The target is a T6SS transcription factor RovC-like DNA binding domain-containing protein from Alphaproteobacteria.

Target sequence: MRTSAELDPDVADEAPTGDAITAYDEQHFVTYLRLLDAKAENADWKEVARIVLHRDPVAEELRSYRCWQSHLERAQWLSREGYKRLLEQAAANNA

Starting nanobody, numbered sequentially along the chain: EVQLLESGGGEVQPGGSLRLSCAASGFTISDRYMSWYRQAPGKQREWVSVIFKDGITHYAESVKGRFTISRDNAKNTLYLQMSSLRAEDTAVYYCTSLRVKSWRDPKLLYYWGQGTLVTVKP

Folding the sequences together gives this model.
Amino acid sequence: MRTSAELDPDVADEAPTGDAITAYDEQHFVTYLRLLDAKAENADWKEVARIVLHRDPVAEELRSYRCWQSHLERAQWLSREGYKRLLEQAAANNA
Amino acid sequence: EVQLLESGGGEVQPGGSLRLSCAASGFTISDRYMSWYRQAPGKQREWVSVIFKDGITHYAESVKGRFTISRDNAKNTLYLQMSSLRAEDTAVYYCTSLRVKSWRDPKLLYYWGQGTLVTVKP
Repeated sequence: MRTSAELDPDVADEAPTGDAITAYDEQHFVTYLRLLDAKAENADWKEVARIVLHRDPVAEELRSYRCWQSHLERAQWLSREGYKRLLEQAAANNA
Repeated sequence: EVQLLESGGGEVQPGGSLRLSCAASGFTISDRYMSWYRQAPGKQREWVSVIFKDGITHYAESVKGRFTISRDNAKNTLYLQMSSLRAEDTAVYYCTSLRVKSWRDPKLLYYWGQGTLVTVKP
């Protein structure tokens, strides 16, 4: 069971790739939801990288952009392919 | 105030069809991850289907090909079209809404309706 303290975890520089949902993905499902919501609201990627991904786009623009891009692409992939796991974790956290 | 009100449940014979509705108030359904769950007597709640904000849909393997989730944004209503119903589909069906409160604030807002009963009788 996940604790509510893990709703804003630190992130790797790049998200996982591949067709399988990983432990990292499970630990970051709220991160992915936040990225999808920010994208839908047309939020500035630099602000998203700072707040959601804990990166400094002023000091490290390229690293921050790659982190943001990779995690956003992963979130979009999960919304297509991994939705069951994502929703099961959300339901468990609110049960 | 957020409210989700399911309707359309009832008794149906195996192989029959029903359409469930979920009228939402207090929010715009296209701004949320909208889902159907179900709970059979004595069993744990299980996920059935989801429609994402961008309209992408997914289904549990047990219902894929038989159930269709959809929404009417003008009516602010979520639907579940069920066909080829089986006895194991008997359950209370729940409409749910999920969003993060704000992408800046990672708090989940997760709402459930009161449910509508679907009974598939031989």

All the structures and binding outcomes here are computed predictions, and none is a measurement.

## Methionine at 33

What happens on changing the binder's Tyr33 to Met? The variant ranks worse than its parent, the starting design. In CDR1, the tyrosine rests against target Leu33 and hydrogen-bonds to target Asp37. Methionine has neither ring nor hydroxyl, which may be why the variant cannot be placed reliably.

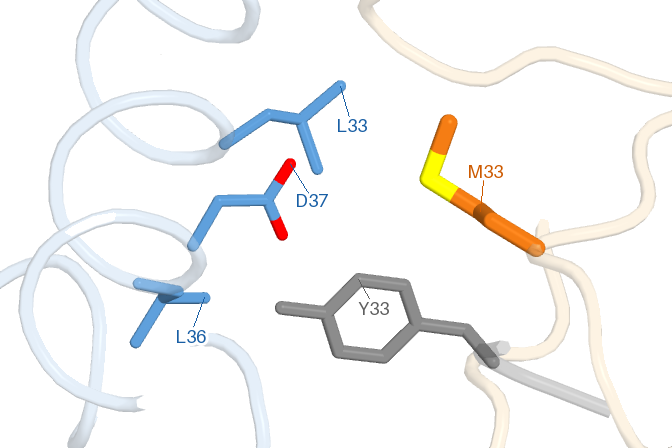
Tyr33 to Met, with the old side chain gray, the new one orange, and target Leu33, Leu36 and Asp37 blue. Each close-up shows one of several predicted models, with close polar atoms joined by dashes; the text follows the consensus of the predictions, so the two can differ.

## Aspartate at 110

Does Tyr110 to Asp, in CDR3, make a difference? It ranks about level, so the parent stays. The tyrosine only grazes the target, whereas aspartate forms a salt bridge and a backbone hydrogen bond with target Arg2. The binder shifts, however, and losses such as its Tyr33 bond to target Asp37 may cancel the gains.

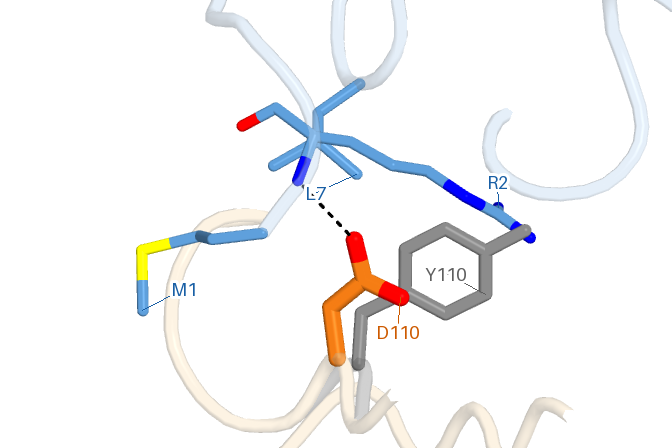
Tyr110 to Asp near target Met1, Arg2 and Leu7, with the old binder laid onto the new pose.

## Leucine at 56

How does Ile56 to Leu fare in CDR2? Predicted binding is essentially unchanged, and the substitution is not kept. Isoleucine just brushes target Ser79 and Arg80, and leucine makes no lasting contact, so there seems little to lose.

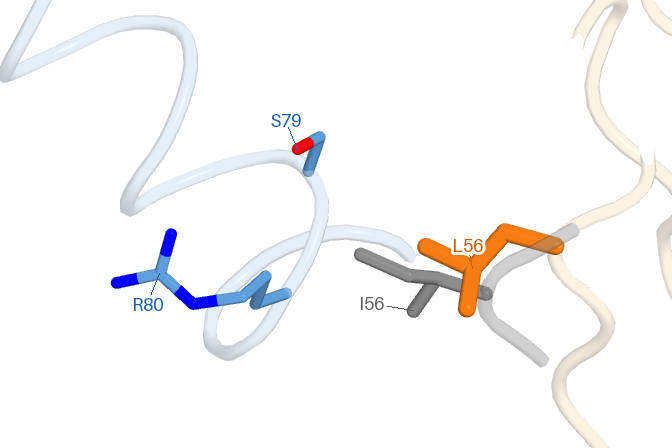
Ile56 to Leu beside target Ser79 and Arg80.

## Glutamate at 98

What about Leu98 to Glu, in CDR3? This is expected to reduce affinity. Leucine sits in light contact with target Leu33 and Leu87, while the glutamate variant has no dependable placement. A charge is probably costly beside these nonpolar side chains, which cannot replace the water it sheds.

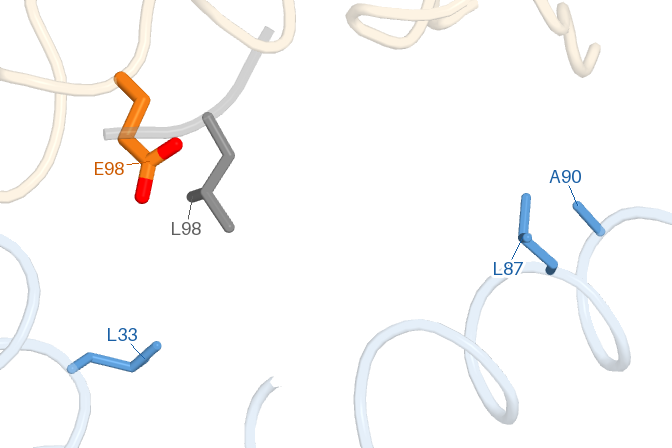
Leu98 to Glu with target Leu33, Leu87 and Ala90.

## Leucine at 52, histidine at 98

What comes of pairing Phe52 to Leu with Leu98 to His? The pair comes out behind in the prediction, with its binding geometry uncertain. In the parent, Phe52 of CDR2 lies against target Ser79 and Tyr83, and Leu98 is near two target leucines. Losing the ring, adding polarity at 98, or both could be responsible.

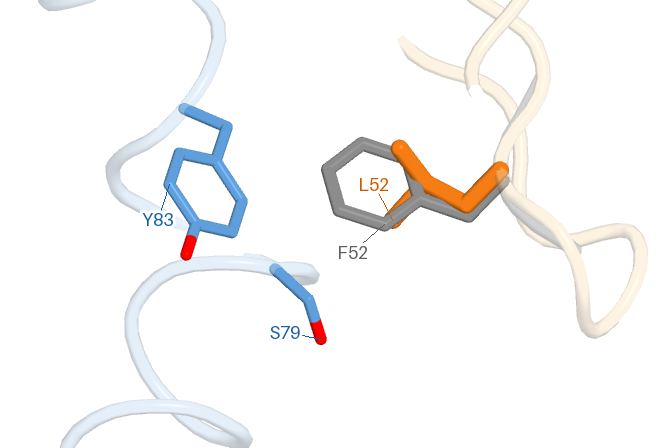
Phe52 to Leu beside target Ser79 and Tyr83.

## Tyrosine at 53

How does the design respond to Lys53 to Tyr, in CDR2? The substitution is predicted to diminish binding. Lysine forms a salt bridge with target Asp37, and no convincing complex emerges with tyrosine. A neutral ring likely cannot stand in for that positive charge.

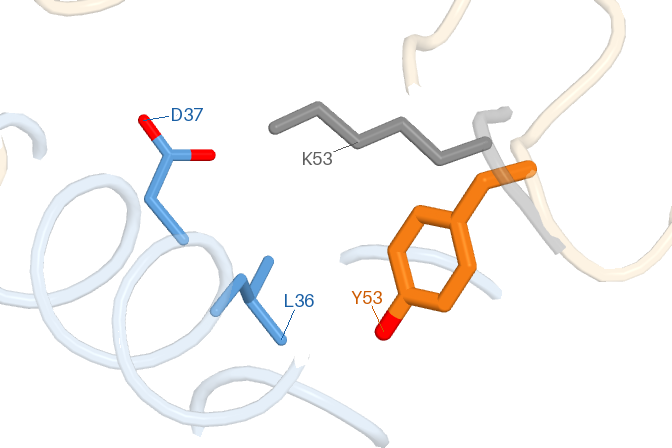
Lys53 to Tyr near target Leu36 and Asp37.

## Glutamine at 52

What does Phe52 to Gln do on its own? It ranks better, and this variant becomes the parent. The ring's contacts with target Ser79 and Tyr83 give way to hydrogen bonds with the backbone and side chain of Ser79. An amide can both donate and accept such bonds, which seems to outweigh losing the one between binder Tyr33 and target Asp37.

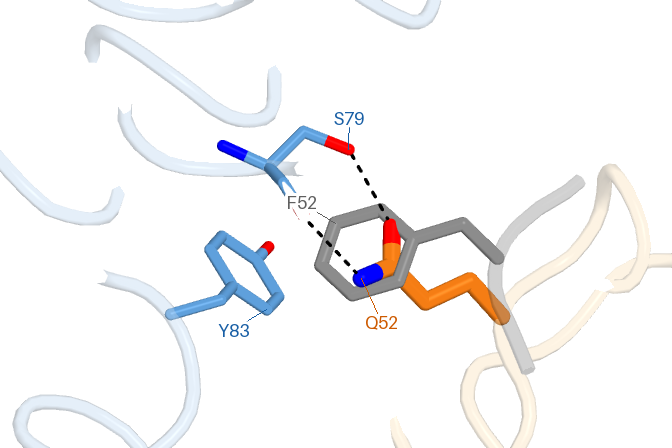
Phe52 to Gln with target Ser79 and Tyr83.

## Phenylalanine at 98, isoleucine at 104

What if CDR3 takes both Leu98 to Phe and Arg104 to Ile? Together they are expected to enhance affinity, and both carry forward. Leu98 contacts target Phe29 in the parent, while phenylalanine settles against target Leu33 and Leu87. Position 104 gives up a salt bridge to target Glu47 and packing against Ile51, and its backbone now hydrogen-bonds to target Arg34. Better filling of the nonpolar patch is plausible, but neither substitution can be credited alone.

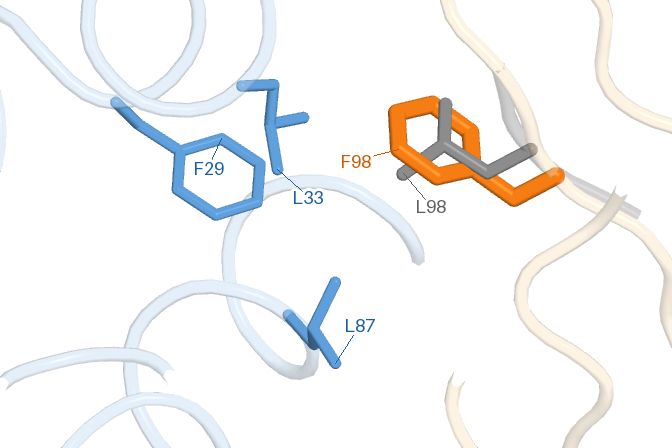
Leu98 to Phe among target Phe29, Leu33 and Leu87.

## Histidine at 54

Does Asp54 to His, in CDR2, matter? The variant ranks far worse. Aspartate only skims target Ser79, and histidine has no stable contact. Nearby, though, binder Gln52 loses a hydrogen bond to Ser79 and binder Lys53 loses its salt bridge to target Asp37. The aspartate may hold the loop in shape for its neighbours.

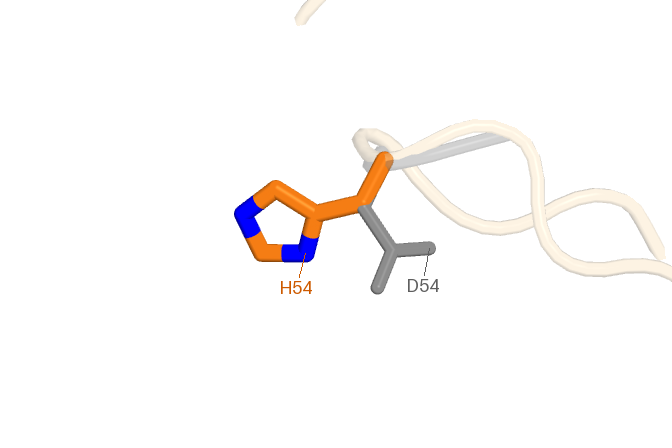
Asp54 to His, with the old binder laid onto the new pose.

## Serine at 58, tyrosine at 102

How do His58 to Ser and Ser102 to Tyr fare together? They are expected to hurt badly, and the binder's position becomes uncertain. His58, in CDR2, hydrogen-bonds to the backbone of target Ser79, while Ser102, in CDR3, has no consistent partner. Serine may be too short at 58, or tyrosine too bulky at 102.

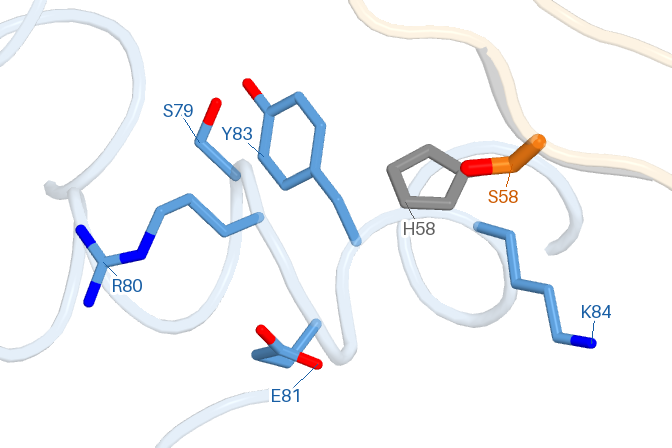
His58 to Ser near target Ser79, Arg80 and Tyr83, with the variant laid onto the earlier design's pose.

## Tyrosine at 32

What is the effect of Arg32 to Tyr, in CDR1? It is predicted to boost binding and joins the parent. Neither side chain keeps contact with the target, so local contacts do not explain the result. A salt bridge appears between framework Glu61 and target Lys84, but any link would be indirect.

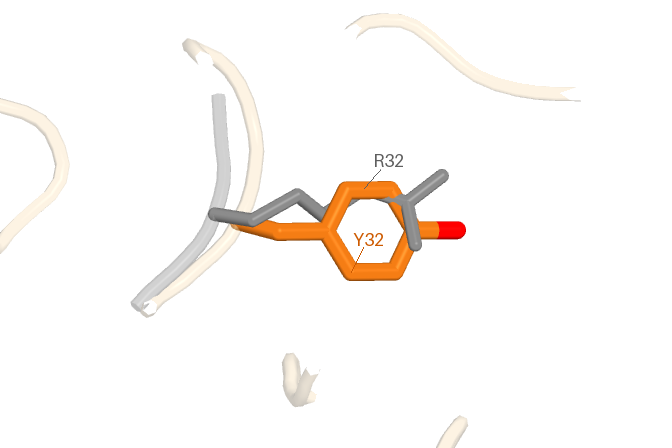
Arg32 to Tyr, with no target residue close enough to draw.

## Proline at 102

Where does Ser102 to Pro leave the design? It comes out far behind in the prediction. Serine lightly touches target Arg34 in this parent, proline makes no sustained contact, and binder Glu61 loses its bridge to target Lys84. Proline restricts the backbone and removes its amide hydrogen, which could disturb the loop carrying binder Trp103.

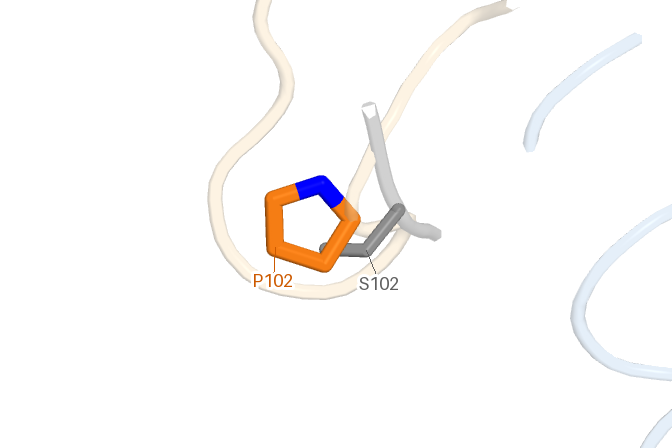
Ser102 to Pro, with no target residue within drawing range.

## Tyrosines at 58 and 102

What about His58 to Tyr alongside Ser102 to Tyr? This pair is expected to reduce affinity sharply. The parent's histidine bonds to the backbone of target Ser79 and leans on Arg80, and its serine grazes target Arg34, but the variant yields no trustworthy arrangement. Tyr102 is common to both pairs tried here, yet each also removes His58, so the cause stays open.

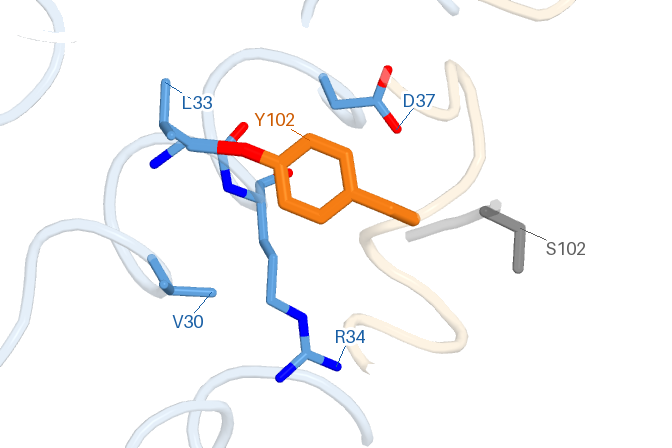
Ser102 to Tyr with target Val30, Leu33, Arg34 and Asp37.

## Phenylalanine at 52

What happens when Gln52 to Phe restores the starting residue? The variant ranks worse, so glutamine stays. The ring again meets target Ser79 and Tyr83, at the cost of the hydrogen bond to the Ser79 backbone. Binder Trp47 and Glu61 also lose contact with target Leu87 and Lys84, respectively. This supports a preference for the amide.

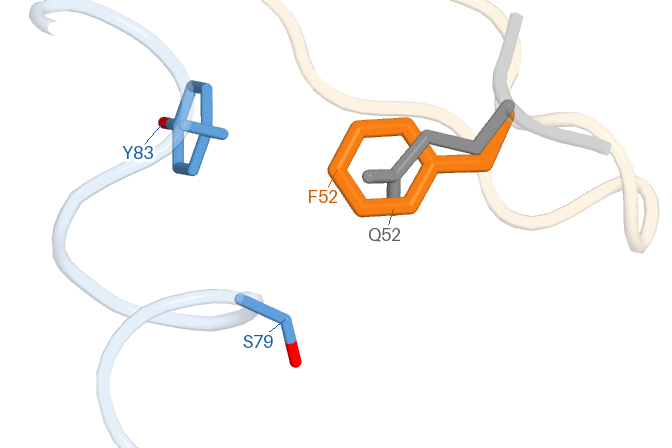
Gln52 to Phe beside target Ser79 and Tyr83.

## Arginine at 52, phenylalanine at 104

How does Gln52 to Arg combine with Ile104 to Phe? The combination is expected to hurt. Arginine stays near target Ser79 without glutamine's hydrogen bond, and either residue at 104 only brushes target Arg34 and Ile51. Binder His58 gains contact with target Tyr83, while binder Trp103 loses a hydrogen bond to target Glu41. The missing bond at 52 is a reasonable suspect, though it is not isolated.

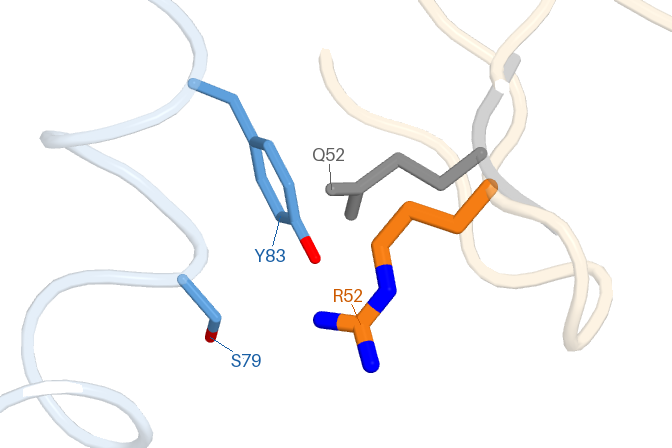
Gln52 to Arg near target Ser79 and Tyr83.

## Serine at 107

Does Lys107 to Ser, in CDR3, change the picture? It ranks about the same, and the parent is retained. Both residues make only glancing contact with target Leu7. Binder Trp103 again loses its bond to target Glu41, suggesting that this bond is not decisive.

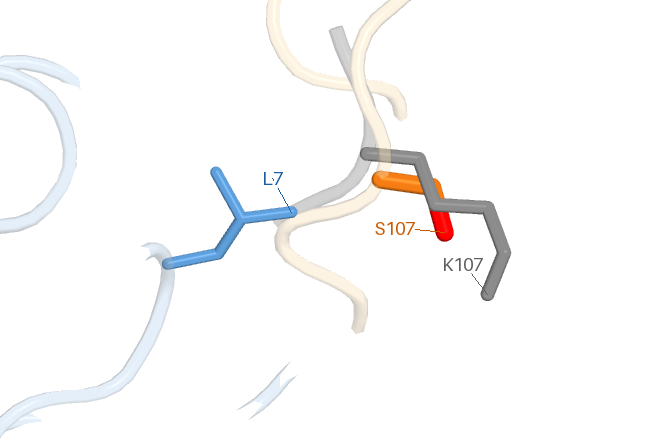
Lys107 to Ser beside target Leu7.

## What this target wants

The best design combines Arg32 to Tyr, Phe52 to Gln, Leu98 to Phe and Arg104 to Ile. It ranks far better than the start, and its interface is predicted with confidence.

Its sequence: EVQLLESGGGEVQPGGSLRLSCAASGFTISDYYMSWYRQAPGKQREWVSVIQKDGITHYAESVKGRFTISRDNAKNTLYLQMSSLRAEDTAVYYCTSFRVKSWIDPKLLYYWGQGTLVTVKP

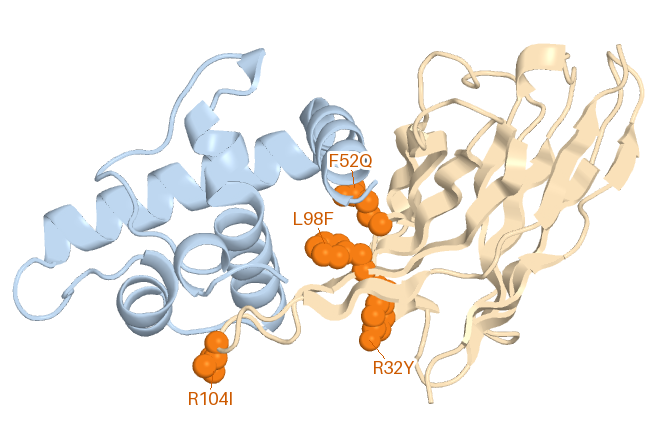
The final complex, with the target pale blue, the binder pale orange and side chains that differ from the start as orange spheres.

The predictions favor a largely nonpolar CDR3 face. Binder Trp103 nestles among target Arg34, Ala38, Val48, Ile51 and Val52, while Phe98, Val100, Pro106 and Leu108 cover a surface including target Leu7, Phe29, Val30 and Leu33. Framework Tyr37 and Trp47 meet the target helix bearing Leu87 and Ala91. Of these positions only 98 is varied, and it appears to suit a large hydrophobic residue, with phenylalanine favored in company with Ile104.

Around that face, the predictions favor well-matched polar groups: Gln52 and probably His58 for the backbone of target Ser79, and a positive Lys53 for target Asp37. They also prefer tyrosine at binder positions 32 and 33, while 56, 107 and 110 tolerate the substitutions tried.

They disfavor a negative charge at 98, histidine at 54 and proline at 102. Binder Asp54 and Ser102 hardly meet the target, yet replacing them this way carries a large predicted cost, so a residue with few contacts is not necessarily free to change.